The target is the HicB-like antitoxin of toxin-antitoxin system domain-containing protein from Alphaproteobacteria.

Target sequence, possibly one domain of the protein: MSEAPVYRTELSRGPPEEGGYYVVSYPEIPGCFGVGDTQAEAVEDGRRALIAVLDALKAVDRPPPEARGESA

Starting nanobody (VHH), numbered sequentially along the chain: QVKLEESGGGLVQAGGSLRLSCAASGSLSSSYRIGWFRQAPGKEREFVADINVAYDATYYADSVKGRFTIYRDNYKNTVYLQMNSLKPEDTAVYYCNAKDARRIRRYWGQGTQVTVSS

Predicted complex (target, then binder):
């Protein structure tokens, strides 16, 4: 089974008025992100989002987005 | 900025079907993930399913895979949850949830009750 490239993550915080929840984003995949009340929850939600995006691309025969650390 | 209005809840017998709708008052940009969480009495709110607008990418909780289908209407700002083969354990208030990655904001609907009798 070939592996997709490893994608980078960035962690940020939501608005303080909403409790400052955590957001995990994937800079190489615009619109792919996870959210949670803890860092661990946000990371897990981000992984679910990533799986869903990659599965959707595969289902329509689109290649996965290129990652910064592309397979050489 | 975005108002979410759920509909389609109700009382149904086990094995039956319901379709939930979540209508958004604002334009749904590609930065949104939209879906449902549910909460039964005395339990924590749990993720059910959502869809990433940019990719039309769906994800389902294990407890609903194969029974629930989430999809968008091409001409409406509306997301649907088709719920088939309903079980008493699916009884809960279902909340529409939208997450906007650009504004880093979350929006919640007021909830719609789903009751599955055995």

All structures and outcomes here are computer predictions, and none has been confirmed by experiment.

Trial 1 is p.Arg105Met, in the binder's CDR3. Benchmarked against the parent, which is the best design so far and here the starting one, the variant ranks about equally for predicted binding. Arg105 forms salt bridges with target Glu17 and Glu18. Methionine gives those up, but lies against Glu18 and keeps the backbone hydrogen bond to target Tyr21. A flexible neutral chain seems able to stand in for the charge, and the parent stays.

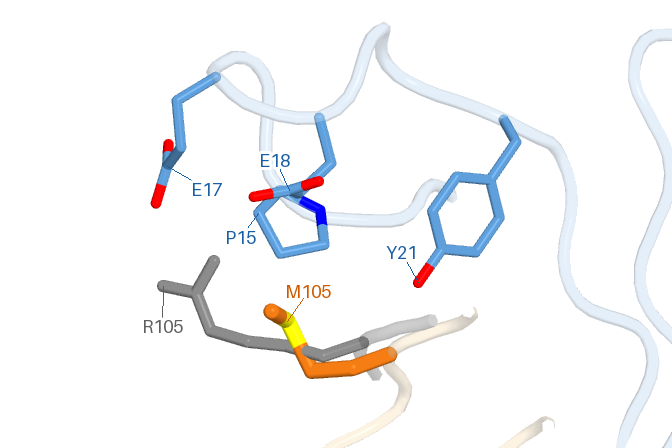
The p.Arg105Met swap beside target Pro15, Glu17, Glu18 and Tyr21, with the old side chain in gray, the new one in orange and target residues in blue. Only one of the repeated predictions is pictured each time, with dashes for its possible hydrogen bonds; the text counts only contacts that most of the models share.

Trial 2 is p.Ala57Arg, in CDR2. If this swap goes ahead, the parent is expected to be roughly matched as a binder. The alanine sits against Ala52 and Val53 of a target helix, whereas arginine reaches along it to Ala52, Asp55 and Ala56.

The pose shifts too. Binder Arg45 gains salt bridges with target Asp37 and Glu41, but binder Asn52 and Tyr55 lose their hydrogen bonds to the target backbone, and binder Arg33 stops packing against target Phe33. Gains and losses may simply cancel, and alanine is retained.

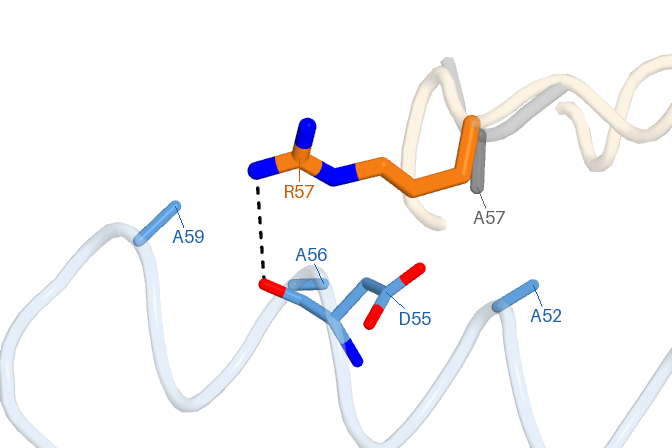
The p.Ala57Arg swap near target Ala52, Asp55, Ala56 and Ala59, with the old binder laid onto the new pose.

Trial 3 is p.Tyr55Phe, also in CDR2. Bearing this substitution, the binder is predicted to hold the target with about unchanged strength. Tyr55 covers target Ile29, Pro30, Gly31 and Val53 and hydrogen-bonds to the Pro30 backbone. Phenylalanine, which lacks the hydroxyl, keeps only the Gly31 and Val53 contacts. That suggests the ring is enough on this largely nonpolar patch. With nothing gained, the parent keeps tyrosine.

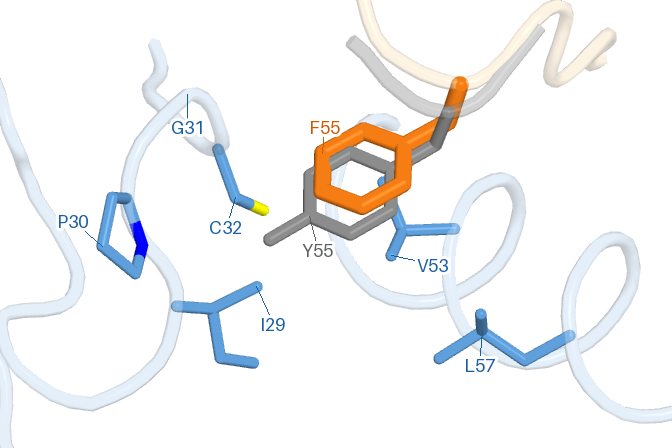
The p.Tyr55Phe swap among target Ile29, Pro30, Gly31, Cys32, Val53 and Leu57.

Trial 4 is p.Arg106Lys, in CDR3. Set against the parent, the variant ranks higher for predicted binding. Both side chains touch target Tyr21 and form a salt bridge with target Asp37, and lysine drops the contact with Val35. Elsewhere, binder Ile104 picks up target Arg13, binder Tyr59 loses target Ile51, and binder Lys99 loses its salt bridge to target Asp45.

The slimmer lysine may let the loop settle differently, but these contacts offer no clear explanation of the gain. This variant becomes the parent.

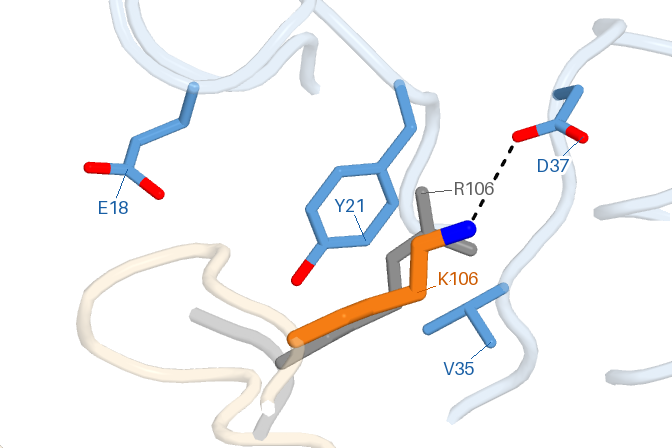
The p.Arg106Lys swap with target Glu18, Tyr21, Val35 and Asp37.

Trial 5 is p.Tyr32Thr + p.Thr58Glu, in CDR1 and CDR2. With both in place, the parent should be about matched as a binder, according to the model. Before and after, binder residue 32 only grazes target Phe33, and binder residue 58 only grazes target Ala52. Two peripheral changes making little difference is plausible, although opposing effects could be hidden in the pair. Neither is carried forward.

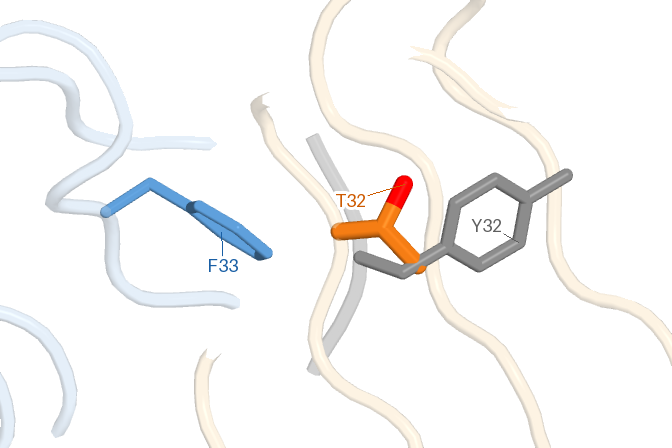
The p.Tyr32Thr swap near target Phe33.

Trial 6 is p.Lys99Trp + p.Lys106Tyr, both in CDR3. Carrying the pair, the binder is predicted to bind more strongly. In the parent, Lys99 touches only target Val35, while tryptophan spreads across Tyr21, Phe33 and Val35. At binder position 106, tyrosine trades the salt bridge with target Asp37 for a hydrogen bond to Tyr21, against which it still packs. Binder Arg105 loses its backbone hydrogen bond to that same target residue.

A broad indole is a natural match for two aromatic rings and a valine, but this trial alone cannot apportion the credit. Both swaps enter the parent.

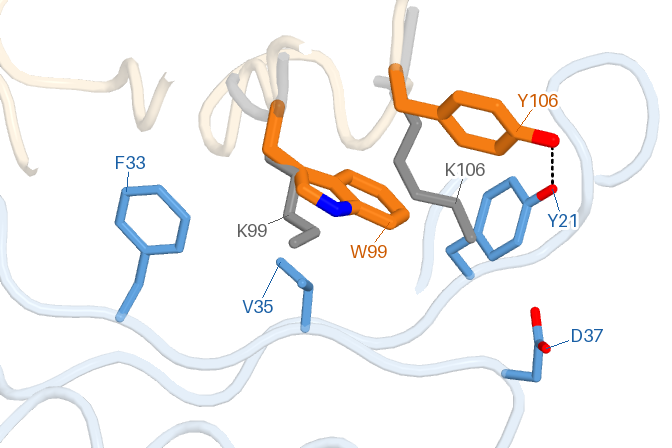
The p.Lys99Trp + p.Lys106Tyr swaps with target Tyr21, Phe33, Val35 and Asp37.

Trial 7 is p.Trp99Lys, which restores the lysine while leaving binder Tyr106 in place. Compared with the parent, it ranks lower for predicted binding. Position 99 falls back from target Tyr21, Phe33 and Val35 to Val35 alone, and Tyr106 loses its hydrogen bond to target Tyr21. This isolates the tryptophan as beneficial, probably because it covers hydrophobic surface that a thin, charged chain leaves open. Trp99 stays.

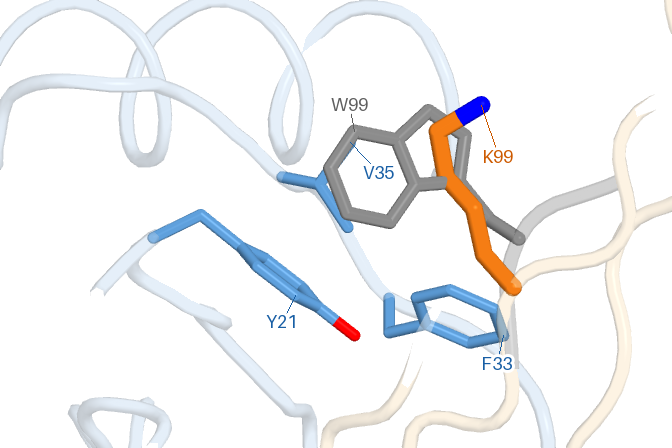
The p.Trp99Lys swap facing target Tyr21, Phe33 and Val35.

Trial 8 is p.Tyr106Lys, which reverses the other half of the pair. If it is made, the parent is expected to be outperformed as a binder. Lysine packs against target Tyr21 without the tyrosine's hydrogen bond, and binder Trp99 loses its contact with target Phe33.

The earlier salt bridge to target Asp37 does not return, so it cannot be the explanation. A flexible positive chain may just sit more comfortably near this acidic part of the target, though the contacts don't establish that. Evidently the tryptophan drove the gain in trial 6. The new parent has Trp99 and Lys106.

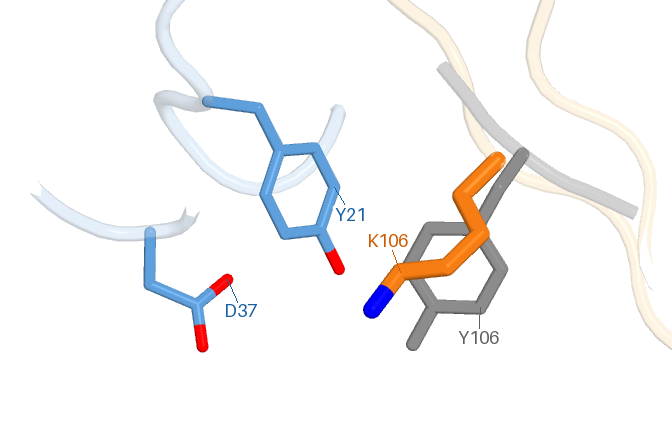
The p.Tyr106Lys swap near target Tyr21 and Asp37.

Trial 9 is p.Ile104Leu + p.Lys106Tyr, both in CDR3. With these substitutions, the binder is predicted to bind less strongly. Ile104 nestles against target Ser12, Arg13, Gly14, Tyr21 and Val23, but leucine reaches only Gly14 and Val23. Binder residue 106 still rests on target Tyr21. Elsewhere, binder Trp99 regains target Phe33, and binder Ala54 loses target Gly31.

Isoleucine's branching looks like the closer fit. However, Tyr106 already ranks below Lys106 on its own, so the drop cannot be pinned on leucine. The parent stands.

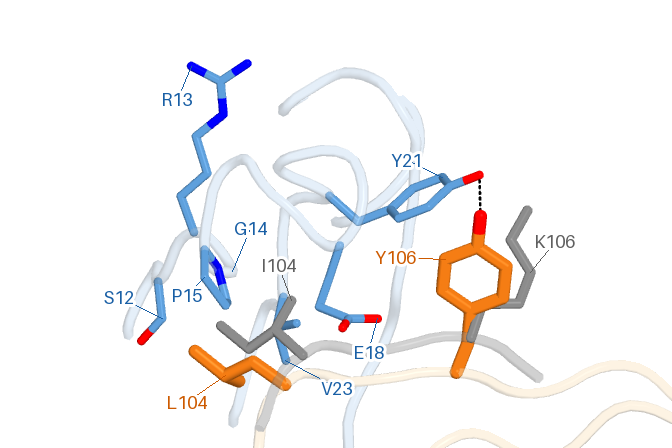
The p.Ile104Leu + p.Lys106Tyr swaps with target Ser12, Arg13, Gly14, Pro15, Glu18, Tyr21 and Val23.

Trial 10 is p.Tyr32Ile, in CDR1. Benchmarked against the parent, it ranks lower for predicted binding. Either side chain merely brushes target Phe33, so the visible changes lie elsewhere. Binder Ala54 loses target Gly31 and binder Ile104 loses target Ser12. Meanwhile binder Trp99 gains target Phe33, and binder residues 104 and 105 gain backbone hydrogen bonds to target Tyr21. The effect is presumably indirect, perhaps through how the loops sit, and Tyr32 is kept.

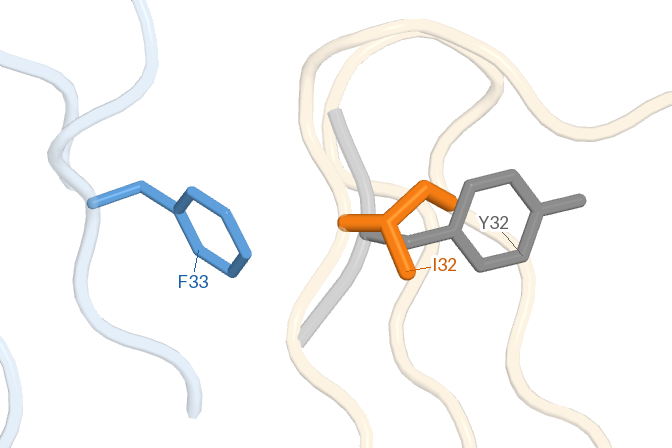
The p.Tyr32Ile swap near target Phe33.

Trial 11 is p.Ser30Pro, also in CDR1. If this goes ahead, the parent is predicted to be about equalled as a binder. Serine and proline both make only glancing contact with target Gly31. Proline restricts the backbone, which this edge of the interface appears to tolerate without benefiting. The parent is unchanged.

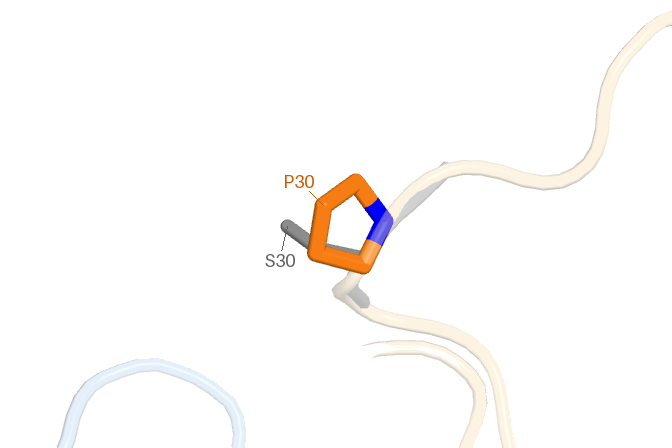
The p.Ser30Pro swap, with no target residue close enough to be drawn.

Trial 12 is p.Tyr32Asn + p.Tyr55Leu, in CDR1 and CDR2. Bearing both, the binder is predicted to bind far less strongly. Binder residue 32 remains barely in contact with target Phe33. In this parent, Tyr55 spans target Ile29, Pro30, Gly31, Val53 and Leu57 and hydrogen-bonds to the Pro30 backbone, whereas leucine touches just Gly31, Cys32 and Val53.

Binder Asp50 also loses its salt bridge to target Arg48, and binder Ala54 loses target Gly31. Relief of a like-charge approach between binder Arg33 and target Arg48 does not rescue the design. Since phenylalanine is tolerated at 55, losing the ring is a reasonable suspect, but position 32 can hurt on its own too. Both swaps are dropped.

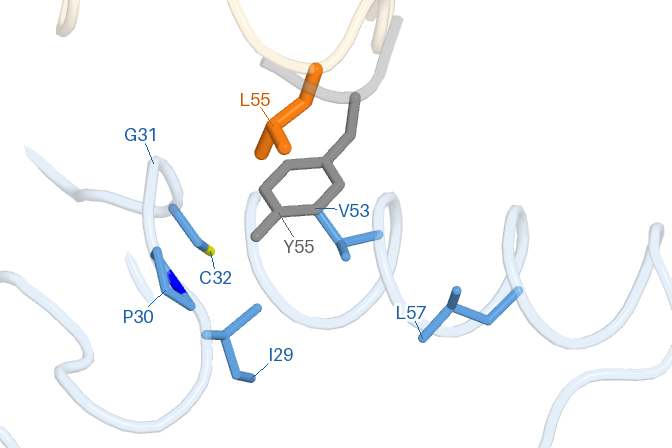
The p.Tyr55Leu swap among target Ile29, Pro30, Gly31, Cys32, Val53 and Leu57.

Trial 13 is p.Trp99Ile, in CDR3. Next to the parent, the variant ranks lower for predicted binding. Tryptophan here bridges target Tyr21 and Val35, while isoleucine touches Phe33 and Val35. Binder residues 104 and 105 gain backbone hydrogen bonds to target Tyr21, but that is not enough. Neither isoleucine nor lysine reaches Tyr21 from position 99, which suggests that the indole's size and shape matter beyond hydrophobicity alone. Trp99 remains.

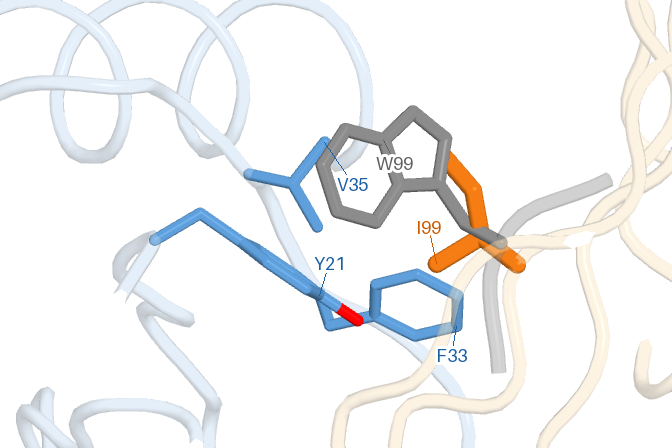
The p.Trp99Ile swap facing target Tyr21, Phe33 and Val35.

Trial 14 is p.Tyr59Phe, in CDR2. Should it be made, the parent is expected to be more or less matched as a binder. Both rings lie against target Arg48, so the hydroxyl seems to contribute little. The parent keeps Tyr59.

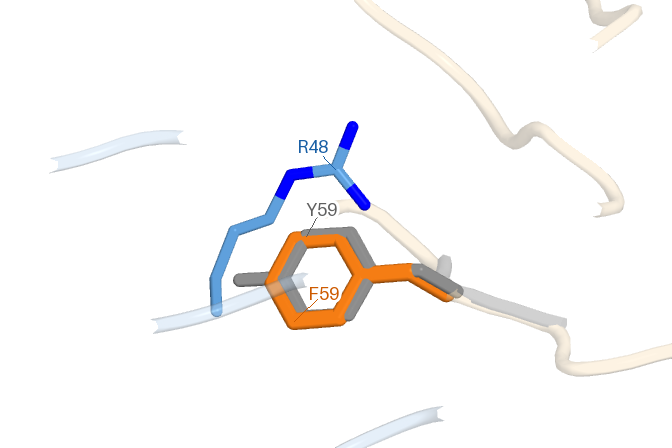
The p.Tyr59Phe swap against target Arg48.

Trial 15 is p.Ala54His, also in CDR2. With histidine there, the binder is predicted to bind much more weakly. Alanine packs directly against target Gly31, whereas the larger histidine only skims Pro30 and Gly31. The salt bridge from binder Asp50 to target Arg48 disappears as well. Glycine lets a partner come very close to the backbone, and a bulky ring probably spoils that approach. Ala54 stays.

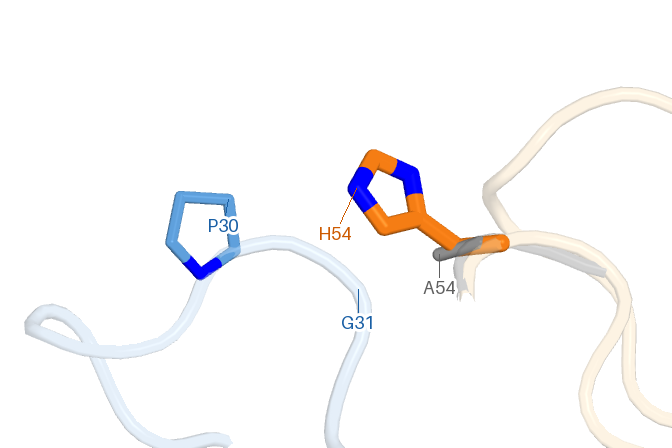
The p.Ala54His swap beside target Pro30 and Gly31.

Trial 16 is p.Tyr32Leu, in CDR1. Weighed against the parent, it ranks far lower for predicted binding. Leucine, like tyrosine, hardly touches target Phe33, and the one loss is binder Ala54's contact with target Gly31. That does little to explain so large a drop. Tyr32 may support the binder's own loops, although threonine is tolerated alongside p.Thr58Glu in an earlier parent, so a ring is not always required. The swap is discarded.

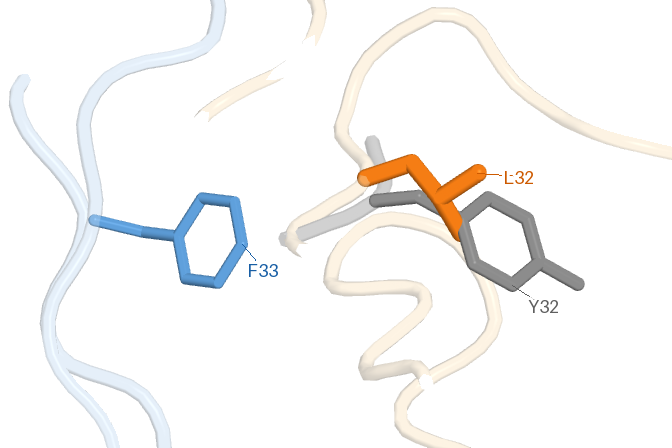
The p.Tyr32Leu swap near target Phe33.

Trial 17 is p.Arg105Phe, in CDR3. If it goes ahead, the parent is predicted to be the better binder by a wide margin. Arg105 lies along target Glu18 and forms a salt bridge with it, while phenylalanine packs against Pro15 and Glu18 with no charge to offer. Binder Ile104 gains a backbone hydrogen bond to target Tyr21 but loses Ser12 and Arg13, and binder Ala54 loses target Gly31.

Methionine is tolerated here in the starting design, so the missing charge may not be the whole story. A rigid ring could also unsettle the neighbouring packing. Arg105 is retained.

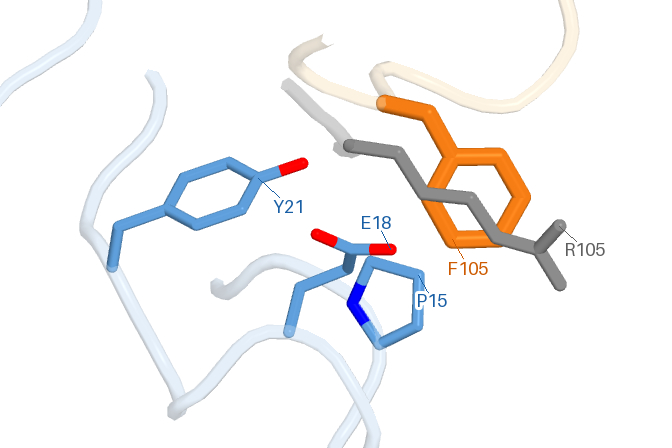
The p.Arg105Phe swap with target Pro15, Glu18 and Tyr21.

Trial 18 is p.Ser31Asn, in CDR1. Bearing it, the binder is predicted to bind with about the same strength. Both small polar side chains sit at the fringe of target Phe33, with little apparent opportunity to help or hinder. The parent carries on with serine.

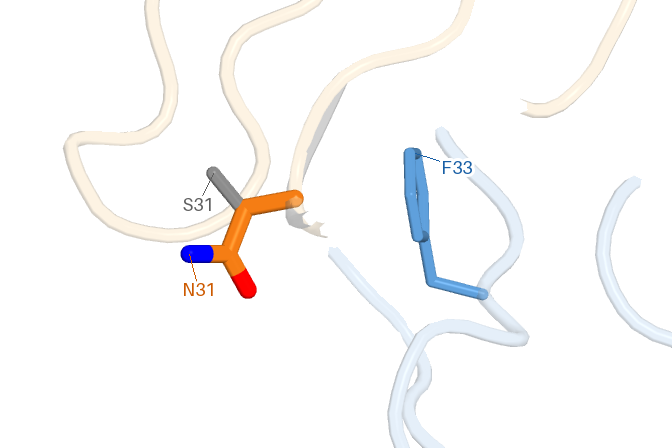
The p.Ser31Asn swap near target Phe33.

Trial 19 is p.Arg105Tyr, in CDR3. Benchmarked against the parent, it ranks far lower for predicted binding. Tyrosine still touches target Glu18 but cannot form the salt bridge. Binder residues 104 and 105 gain backbone hydrogen bonds to target Tyr21, and binder Trp99 gains target Phe33. Against that, binder Ala54, Ile104 and Lys106 lose target Gly31, Ser12 and Tyr21 respectively.

As with phenylalanine, a ring seems to disturb packing beyond its own site, and adding a hydroxyl does not fix it. The parent stands.

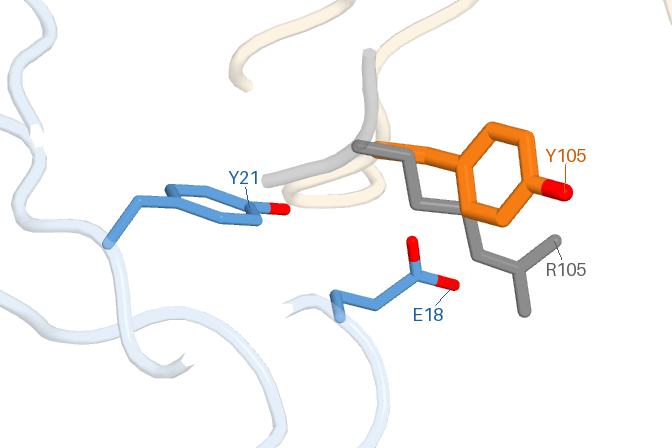
The p.Arg105Tyr swap with target Glu18 and Tyr21.

The best design overall is the one from trial 8, which differs from the start by p.Lys99Trp + p.Arg106Lys. It ranks far above the start for predicted binding, and its modelled interface is moderately confident.

Final sequence: QVKLEESGGGLVQAGGSLRLSCAASGSLSSSYRIGWFRQAPGKEREFVADINVAYDATYYADSVKGRFTIYRDNYKNTVYLQMNSLKPEDTAVYYCNAWDARRIRKYWGQGTQVTVSS

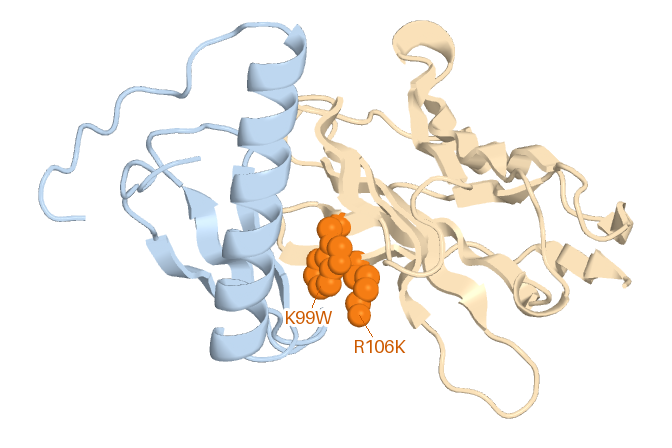
The whole final complex, with the target in pale blue, the binder in pale orange and the side chains that differ from the start as orange spheres.

For CDR3, the predictions favor a large aromatic at binder position 99, with tryptophan covering target Tyr21 and Val35 and outranking both lysine and isoleucine. They prefer lysine at 106 to arginine or tyrosine. At 105, beside target Glu18, they favor a long flexible chain, either arginine or, in the starting design, methionine, and strongly disfavor phenylalanine and tyrosine. Binder Ile104 fits against target Ser12 to Gly14, Tyr21 and Val23, and binder Ala101 against Val23 and Phe33, though neither is tested in isolation.

In CDR2, the predictions favor a small residue at 54 against target Gly31, and accept tyrosine or phenylalanine at 55 and 59. The best design also keeps salt bridges from binder Arg33 to target Asp45 and from binder Asp50 to target Arg48, plus hydrogen bonds from binder Arg33 and Asn52 to the target backbone, none of which is probed by swapping those residues. The swaps tried at binder positions 30, 31, 57 and 58 bring no predicted gain. The main things to avoid are bulk at 54, rings at 105, and leucine or isoleucine in place of binder Tyr32, which are predicted to weaken binding even though that position scarcely touches the target.